The target is a bacterial TnsA endonuclease N-terminal domain-containing protein.

Target sequence: MVASGSGEQKNFEWISKMKSANLENWIETALPEPVRRLKRSRLGVQISRFHSRKNQKSWGLESSIELDYAHFLEWSAEVVRFVPQPMEIEILQHGRRKAYVPDFLHISTKMDRTVTEIKPQGWDKSPFLVEKYEACKVELAFQGIKFQVLTDADIRRDELHRNLRHLYPSYKTSTPEQVLAVFAGLSRMNNRATVGELMALPNPPTYAACAAFAYENWVDIHSKPFGLSTVLEIGDEHADH

Starting minibinder: SRARRIRRFIEQLYDEAEATGNEEAMDVLAEAMRDLDEATARGDSATDSFRPGFFNPDFLESLLAILRRR

Modelled complex:
Amino acid sequence: MVASGSGEQKNFEWISKMKSANLENWIETALPEPVRRLKRSRLGVQISRFHSRKNQKSWGLESSIELDYAHFLEWSAEVVRFVPQPMEIEILQHGRRKAYVPDFLHISTKMDRTVTEIKPQGWDKSPFLVEKYEACKVELAFQGIKFQVLTDADIRRDELHRNLRHLYPSYKTSTPEQVLAVFAGLSRMNNRATVGELMALPNPPTYAACAAFAYENWVDIHSKPFGLSTVLEIGDEHADH
Amino acid sequence: SRARRIRRFIEQLYDEAEATGNEEAMDVLAEAMRDLDEATARGDSATDSFRPGFFNPDFLESLLAILRRR
């Protein structure tokens, strides 16, 4: 510690402010446990497990599109917490009460709660589904909860979903030190190098570290599959999400 | 912004250093954060050509060594 007492007070203030904001966010973002489903597949449908670092929980997901959306929620800087199958919603449709469990609930950094249902493209040409989801939207609005329907085209519109599946295993177990090694390699390469070039350095970062760097940092993961030819750089603005 | 992303990364390193009781790393990272904030407040547009002390190769290697000490 070399800074004067004034410098130490400034460092303490921003650290204290950071910790207070993180604690308040953690308390205010508690989510329900997933609703238990009794409909395990009897026709060979496979349940994929998703291990969420953001939520520190693991869940079974019933489809690949649900898995892709979970990866998106995990990656998105706007999303603080999420949970699959968050609650039953009772809706009245054609004089009958029906229970419905939506696919996801997430909380944004602005503390907005959003329920998401995933449907095939063209769902909105069914008057029945349109009526159902309008009823869901109204019911959730009474609780201050936003509602949206997303399609596979919304979730899989570019290379992002494939890259997130590829990068996440490395990111999930990564440490900030591993990512720092990538920054150190880049600083020796004039702040720009391919993954392959970084891994050819003496004492190189690992491929996993480069993948974790790309997951959280400033790399375009929308346009092309991530790999050895992917360019990493310091100060890339592409990672906004 | 670039400065915001760098700040978040330094905060992650600081949290790791704090969790492991690495006071030397904490001090170095806190000073790096202050230097970044001061450079940002000056509006130093030369950051694309020259990095704040954080992206200096010798500094990053030193920081790695400090973090890798048990």

All structures and binding effects described here are computed, not measured.

The first step is R68->H, in the binder's fourth helix. According to the structural model, it decreases binding to the target. R68 lies against the target's E177 and forms a salt bridge with it. Histidine still touches E177 and hydrogen-bonds to it, but is shorter and mostly uncharged. The lost charge pairing is the likely cost, and a new contact between binder F54 and target L180 does not make up for it. The starting design remains the baseline.

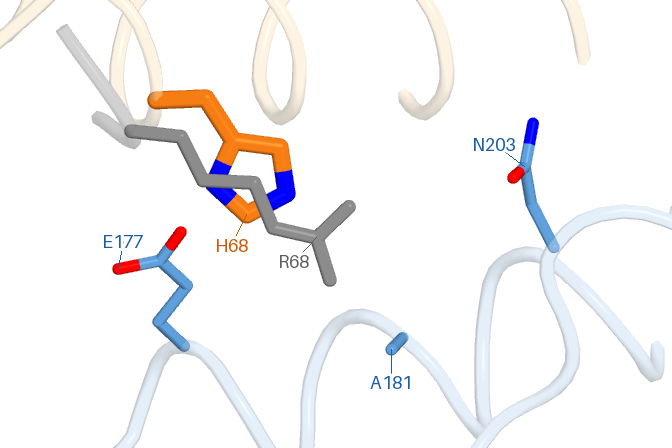
R68->H near target E177, A181 and N203, with the old side chain in gray, the new one in orange and target residues in blue. Only one of the repeated predictions is pictured each time, with dashes for its possible hydrogen bonds; the text follows the consensus of the predictions, so the two can differ.

The next step combines R5->Y in the first helix with L64->Q in the fourth. Once they are introduced, the design is predicted to be a far weaker binder. In the baseline, R5 rests on the target's W218 and pairs with D240, while L64 covers E177, L180 and A181. The variant cannot be placed reliably, so its contacts are unknown. Removing a positive charge or putting a polar amide on a largely nonpolar patch could each be responsible. Both mutations are dropped.

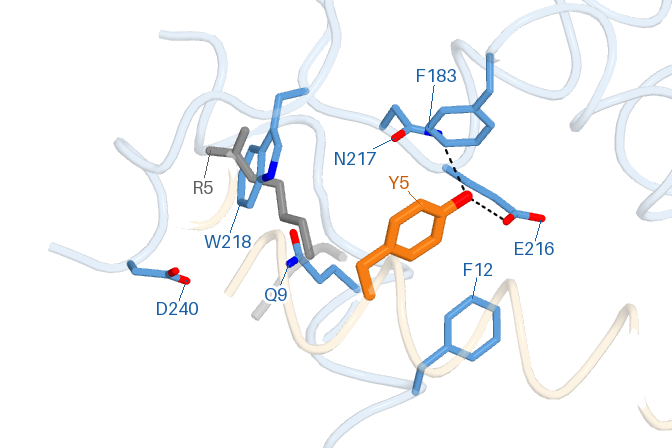
R5->Y with target Q9, F12, F183, E216, N217, W218 and D240.

R2->P comes next, at the start of the first helix. Set against the baseline, the variant is predicted to bind tighter. R2 lies against the target's G235, whereas proline only grazes D240, so the contacts do not explain the gain. Proline is often comfortable in a helix's first turn, and removing a charge from this arginine-rich stretch may also help. P2 enters the baseline.

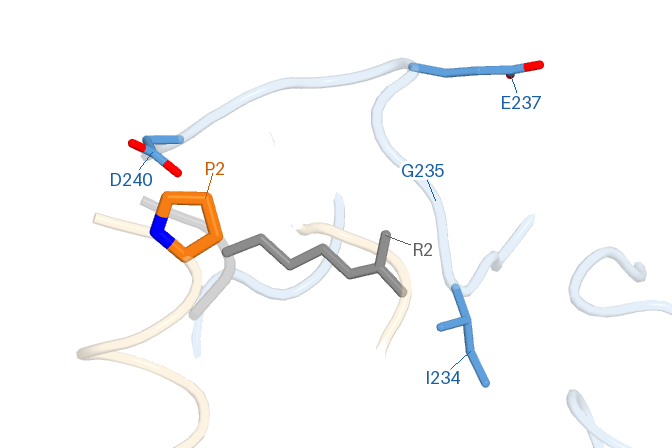
R2->P with target I234, G235, E237 and D240.

I6->L and L64->Y are then made together. Judged against the baseline, the variant's modelled hold on the target is far looser. Binder I6 sits against the target's W218, and L64 against E177, L180 and A181, but no dependable binding mode emerges for their replacements. Leucine changes the branching at position 6, and tyrosine brings a bulky ring and a hydroxyl to position 64. Both variants lacking L64 fare badly, which suggests a close fit there, though each carries a second mutation. Neither change is kept.

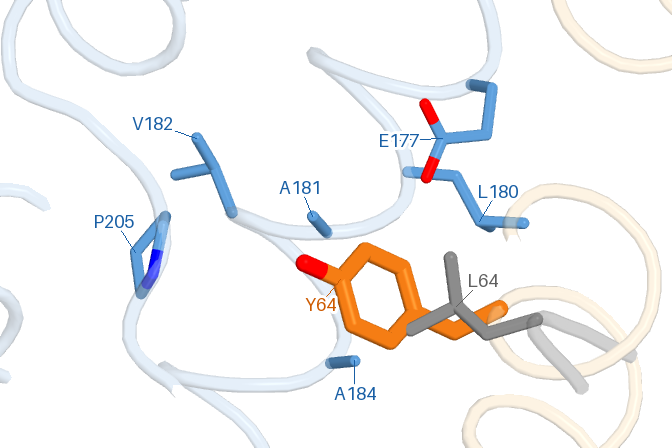
L64->Y, with the variant laid onto the earlier design's pose, beside target E177, L180, A181, V182, A184 and P205.

The following step is Q12->R, in the first helix. On this prediction, it would make binding stronger. Glutamine touches the target's P176, and arginine keeps that contact while adding a salt bridge to E216. It also comes close to the target's R53, a like charge, but the new pairing apparently outweighs any repulsion. R12 joins P2 in the baseline.

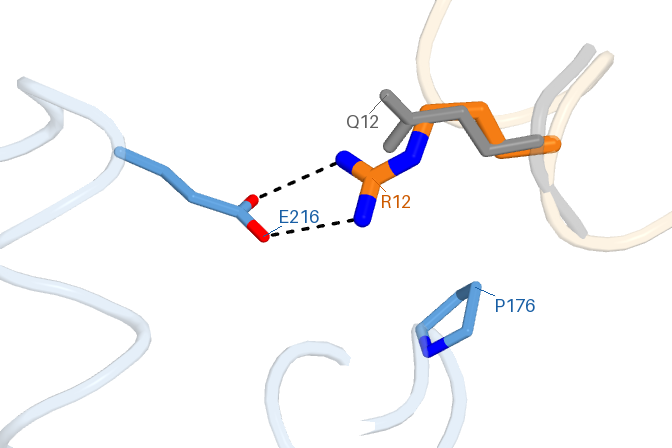
Q12->R with target P176 and E216.

Position 5 is now changed alone, with R5->E. This mutation sharply decreases the binder's predicted affinity. In the current baseline, R5 lies on the target's W218 and hydrogen-bonds to the backbone of E216 and N217. With glutamate, the model finds no convincing placement for the binder. Glutamate cannot donate hydrogen bonds to backbone carbonyls, and it would bring negative charge toward the acidic E216, either of which could account for the loss. R5 stays.

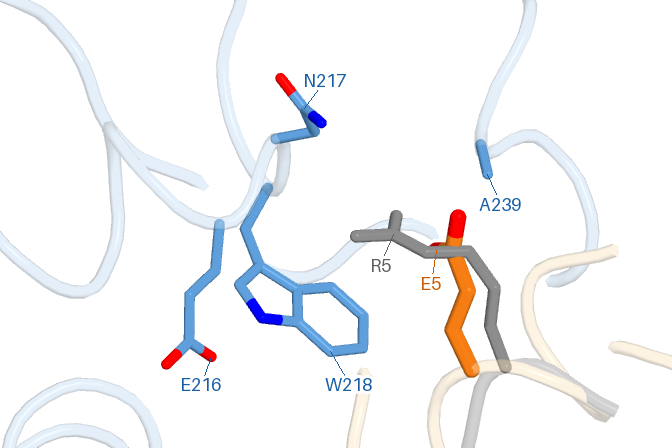
R5->E, with the variant laid onto the earlier design's pose, beside target E216, N217, W218 and A239.

P2->F and E16->M, both in the first helix, form the next step. According to the model, the pair increases binding. Where P2 only brushes the target's H238, phenylalanine settles against W218 and G235. Binder E16 touches the target's P176, and methionine extends that contact to E177. An aromatic ring suits the tryptophan surface, and methionine removes a negative charge from beside a target glutamate. Either could supply the gain, and both are carried forward.

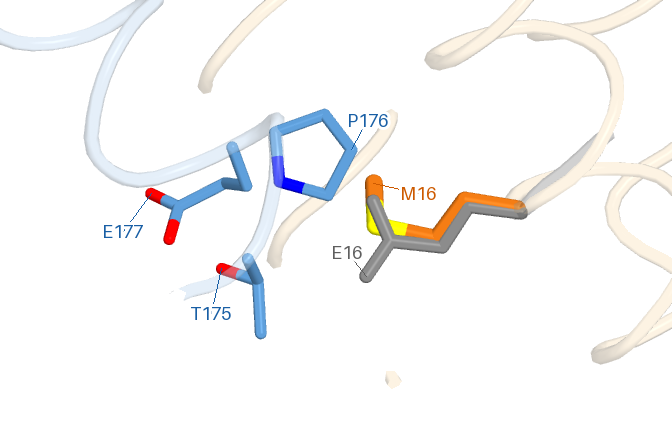
E16->M with target T175, P176 and E177.

Next are F9->Q in the first helix and F54->A in the loop before the fourth. With these in place, the design is expected to be a much weaker binder. F9 spans the target's nonpolar P176, V179, L180 and F183, and F54 also leans on L180. The variant has no trustworthy bound structure. Trading one ring for a polar amide and the other for a methyl group probably strips the cover from this hydrophobic patch, although the share of each is unknown. Both phenylalanines stay.

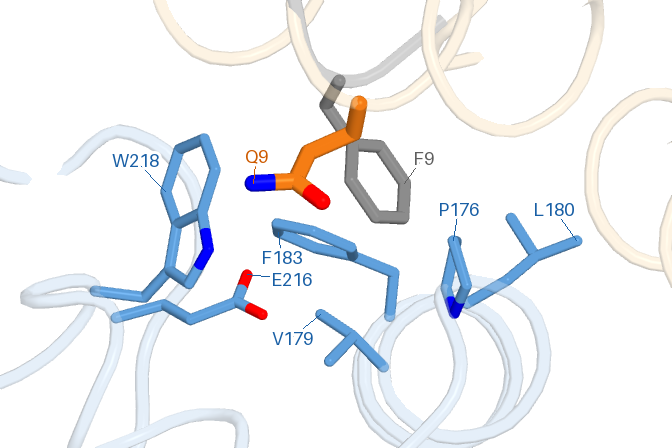
F9->Q, with the variant laid onto the earlier design's pose, beside target P176, V179, L180, F183, E216 and W218.

M16->Y follows. Variant and baseline are predicted to bind about the same. Tyrosine retains methionine's contacts with the target's P176 and E177 and also reaches T175, while binder R12 loses touch with P176. The position evidently has room for a ring, but the extra reach brings no net benefit. The baseline keeps M16.

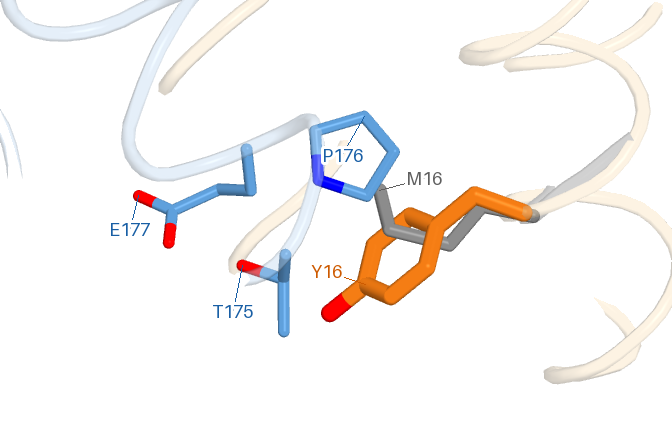
M16->Y, with the old binder laid onto the new pose, beside target T175, P176 and E177.

The next step pairs P57->Y and R68->N, at opposite ends of the fourth helix. Compared with the baseline, the variant's computed grip is far looser. P57 touches the target's S187, tyrosine adds R188, and binder F2 picks up target D236. Asparagine, however, is short and neutral, and gives up both the salt bridge and the side-chain contact that R68 makes with E177. That loss is a plausible cause, given the result with R68->H, but tyrosine may contribute too. Both mutations are set aside.

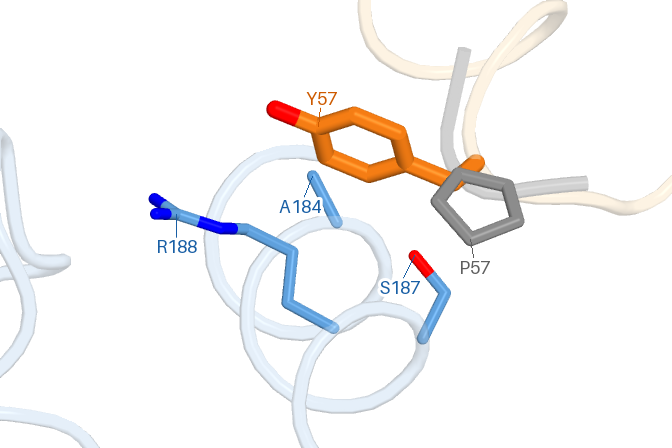
P57->Y with target A184, S187 and R188.

M16->Y is then combined with P52->E, a loop mutation. On this prediction, the two would make binding essentially no different. Y16 touches the target's W14 and T175 as well as P176 and E177, and binder F2 reaches target D236. Neither proline nor glutamate at position 52 engages the target consistently. Again, a wider footprint at position 16 earns nothing, and the baseline is unchanged.

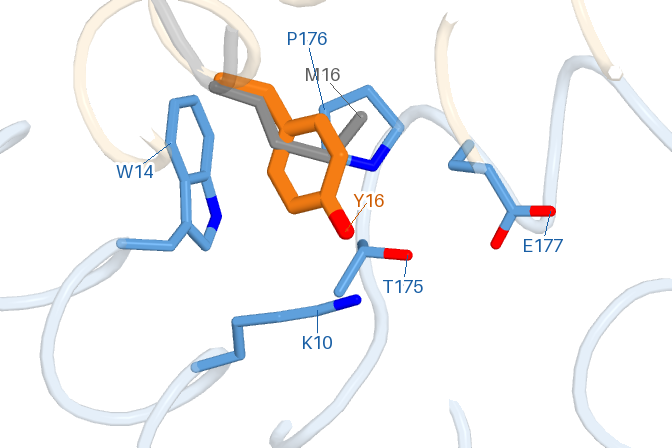
M16->Y, with the old binder laid onto the new pose, beside target K10, W14, T175, P176 and E177.

R5->K is tested with R51->Q, in the third helix. Together they do not appreciably alter the binder's predicted affinity. Lysine reproduces arginine's hydrogen bonds to the target backbone at E216 and N217, and likewise lies along N217 and W218. Position 51 has no lasting contact with either side chain. Set beside R5->E, this suggests that position 5 needs a long, positive hydrogen-bond donor, and that either basic residue can serve. The baseline retains both arginines.

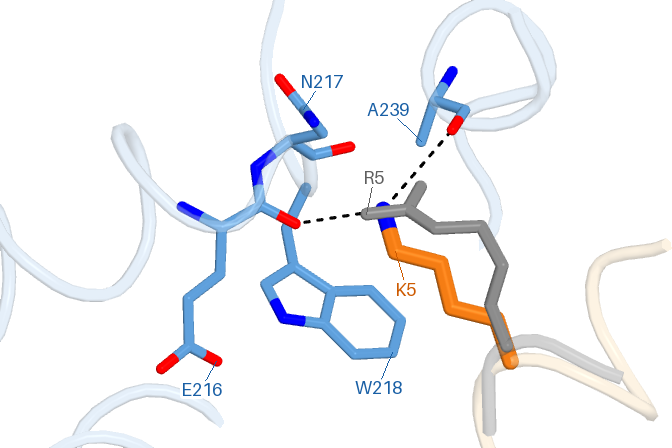
R5->K with target E216, N217, W218 and A239.

R70->N changes the binder's C-terminal residue. In the structural model, it leaves binding largely unaffected. Neither side chain settles against the target, so this charge, unlike that of nearby R68, appears dispensable. The mutation is not adopted.

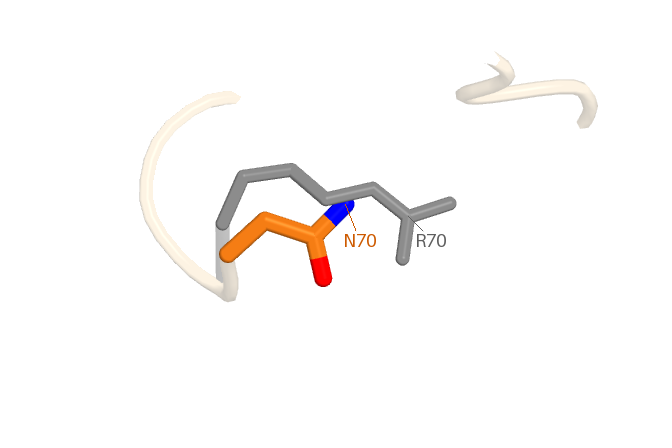
R70->N, with the old binder laid onto the new pose and no target residue near enough to draw.

The next mutation, S45->E, falls in a binder loop. Once it is introduced, the design is predicted to be neither a tighter nor a weaker binder. Serine has no stable partner on the target, and the longer, negatively charged glutamate finds none either. S45 stays.

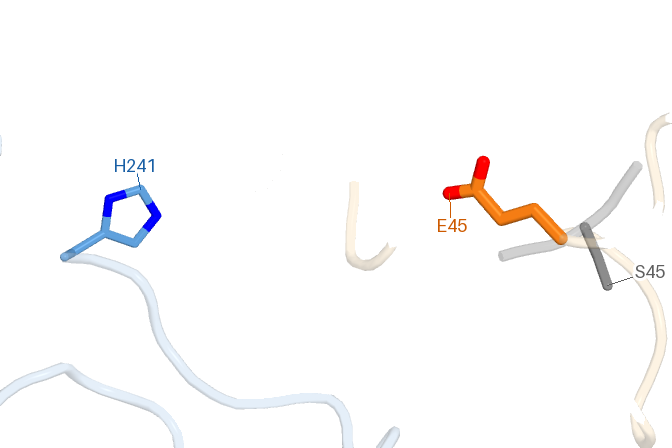
S45->E with target H241.

A32->S lies in the binder's second helix. This variant and the baseline are expected to bind about equally well. Neither residue makes sustained contact with the target. Elsewhere, binder R51 gains contact with the target's I234, including a hydrogen bond to its backbone, and F2 exchanges W218 for D236. These rearrangements bring no net change, and A32 is retained.

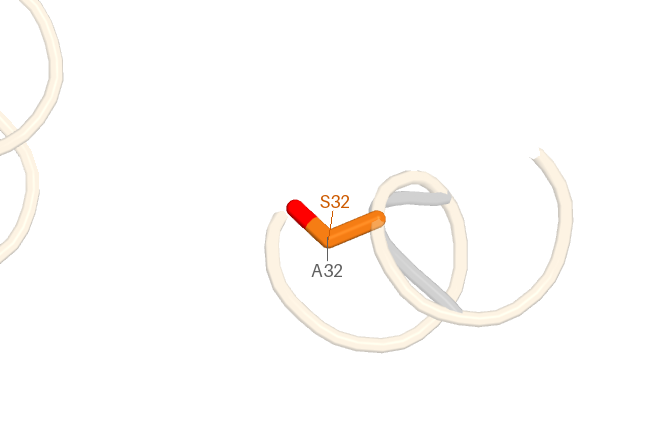
A32->S, with the old binder laid onto the new pose and no target residue near enough to draw.

P57->L returns to the start of the fourth helix. Judged against the baseline, its modelled hold is neither firmer nor looser. Proline touches the target's S187, while leucine also reaches R188 and makes a backbone hydrogen bond to S187. Meanwhile, binder F55 comes away from target I234, and R68 fits less closely against E177, so gains and losses may cancel. Proline is evidently not essential here, which adds some weight to R68->N as the cause of the earlier loss. P57 stays.

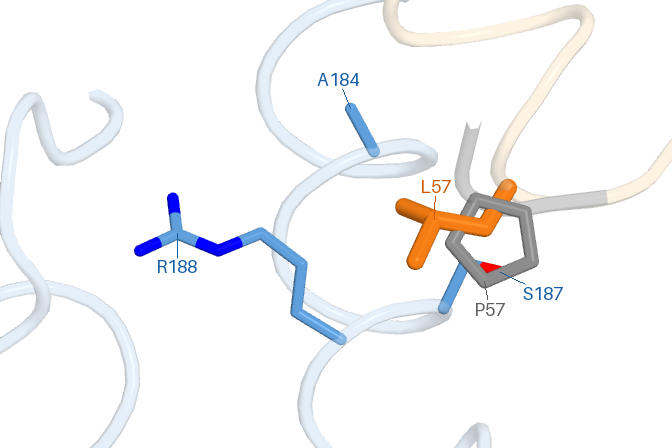
P57->L with target A184, S187 and R188.

R12->K revisits the first helix. On this prediction, it would leave binding much as it is. Lysine preserves the contact with the target's P176 and the salt bridge to E216. The close approach to target R53 disappears and the binder shifts on the target, without net benefit. A positive charge within reach of E216 seems to be what counts. R12 is retained.

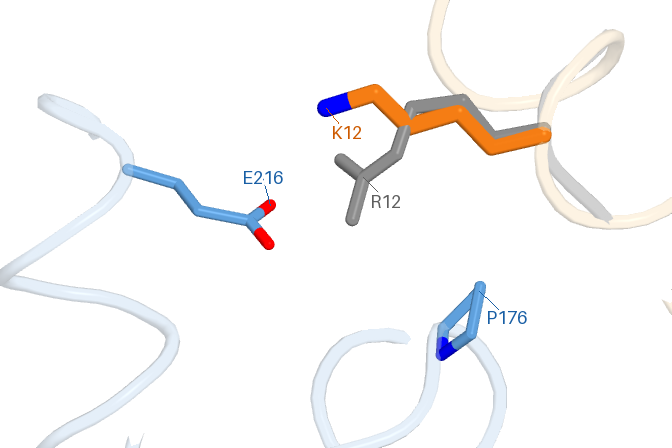
R12->K, with the old binder laid onto the new pose, beside target P176 and E216.

The best design overall carries R2->F (by way of proline), Q12->R and E16->M. It is predicted to bind far better than the starting design, and its interface is modelled with confidence.

Final sequence: SFARRIRRFIERLYDMAEATGNEEAMDVLAEAMRDLDEATARGDSATDSFRPGFFNPDFLESLLAILRRR

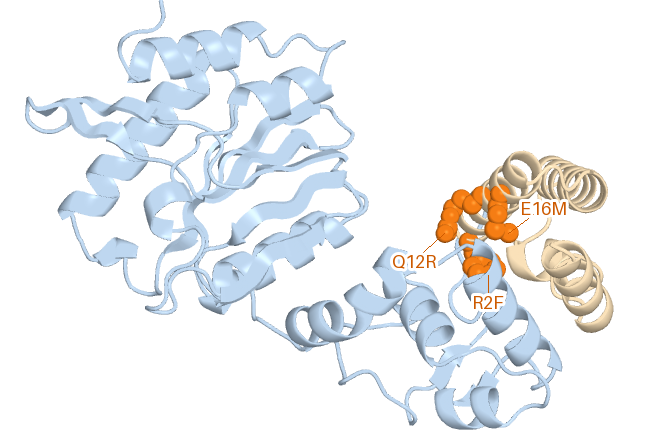
The whole final complex, with the target in pale blue, the binder in pale orange and side chains that differ from the start as orange spheres.

The predictions favor a binder that covers the target's helical surface from P176 to A184 with hydrophobic side chains. Binder F9 and L13 supply these from the first helix, F54 and F55 from the loop, and L60, L63 and L64 from the fourth helix, with most converging on target L180 or F183. Binder I6 and F2 extend the cover to target W218. The evidence for keeping I6, F9, F54 and L64 comes from paired mutations, and L13, F55, L60 and L63 are supported by their contacts alone.

Around this patch, the predictions favor long, positive side chains: arginine or lysine at binder position 5 for the target backbone at E216 and N217, either one at position 12 for the E216 side chain, and arginine at position 68 for E177. Methionine and tyrosine serve equally at position 16, as do proline and leucine at 57, while the substitutions tried at 32, 45, 51, 52 and 70 offer no gain. The changes to avoid are an acidic residue at position 5, a shorter, neutral one at 68 and, more tentatively, polar or poorly fitting replacements in the hydrophobic center.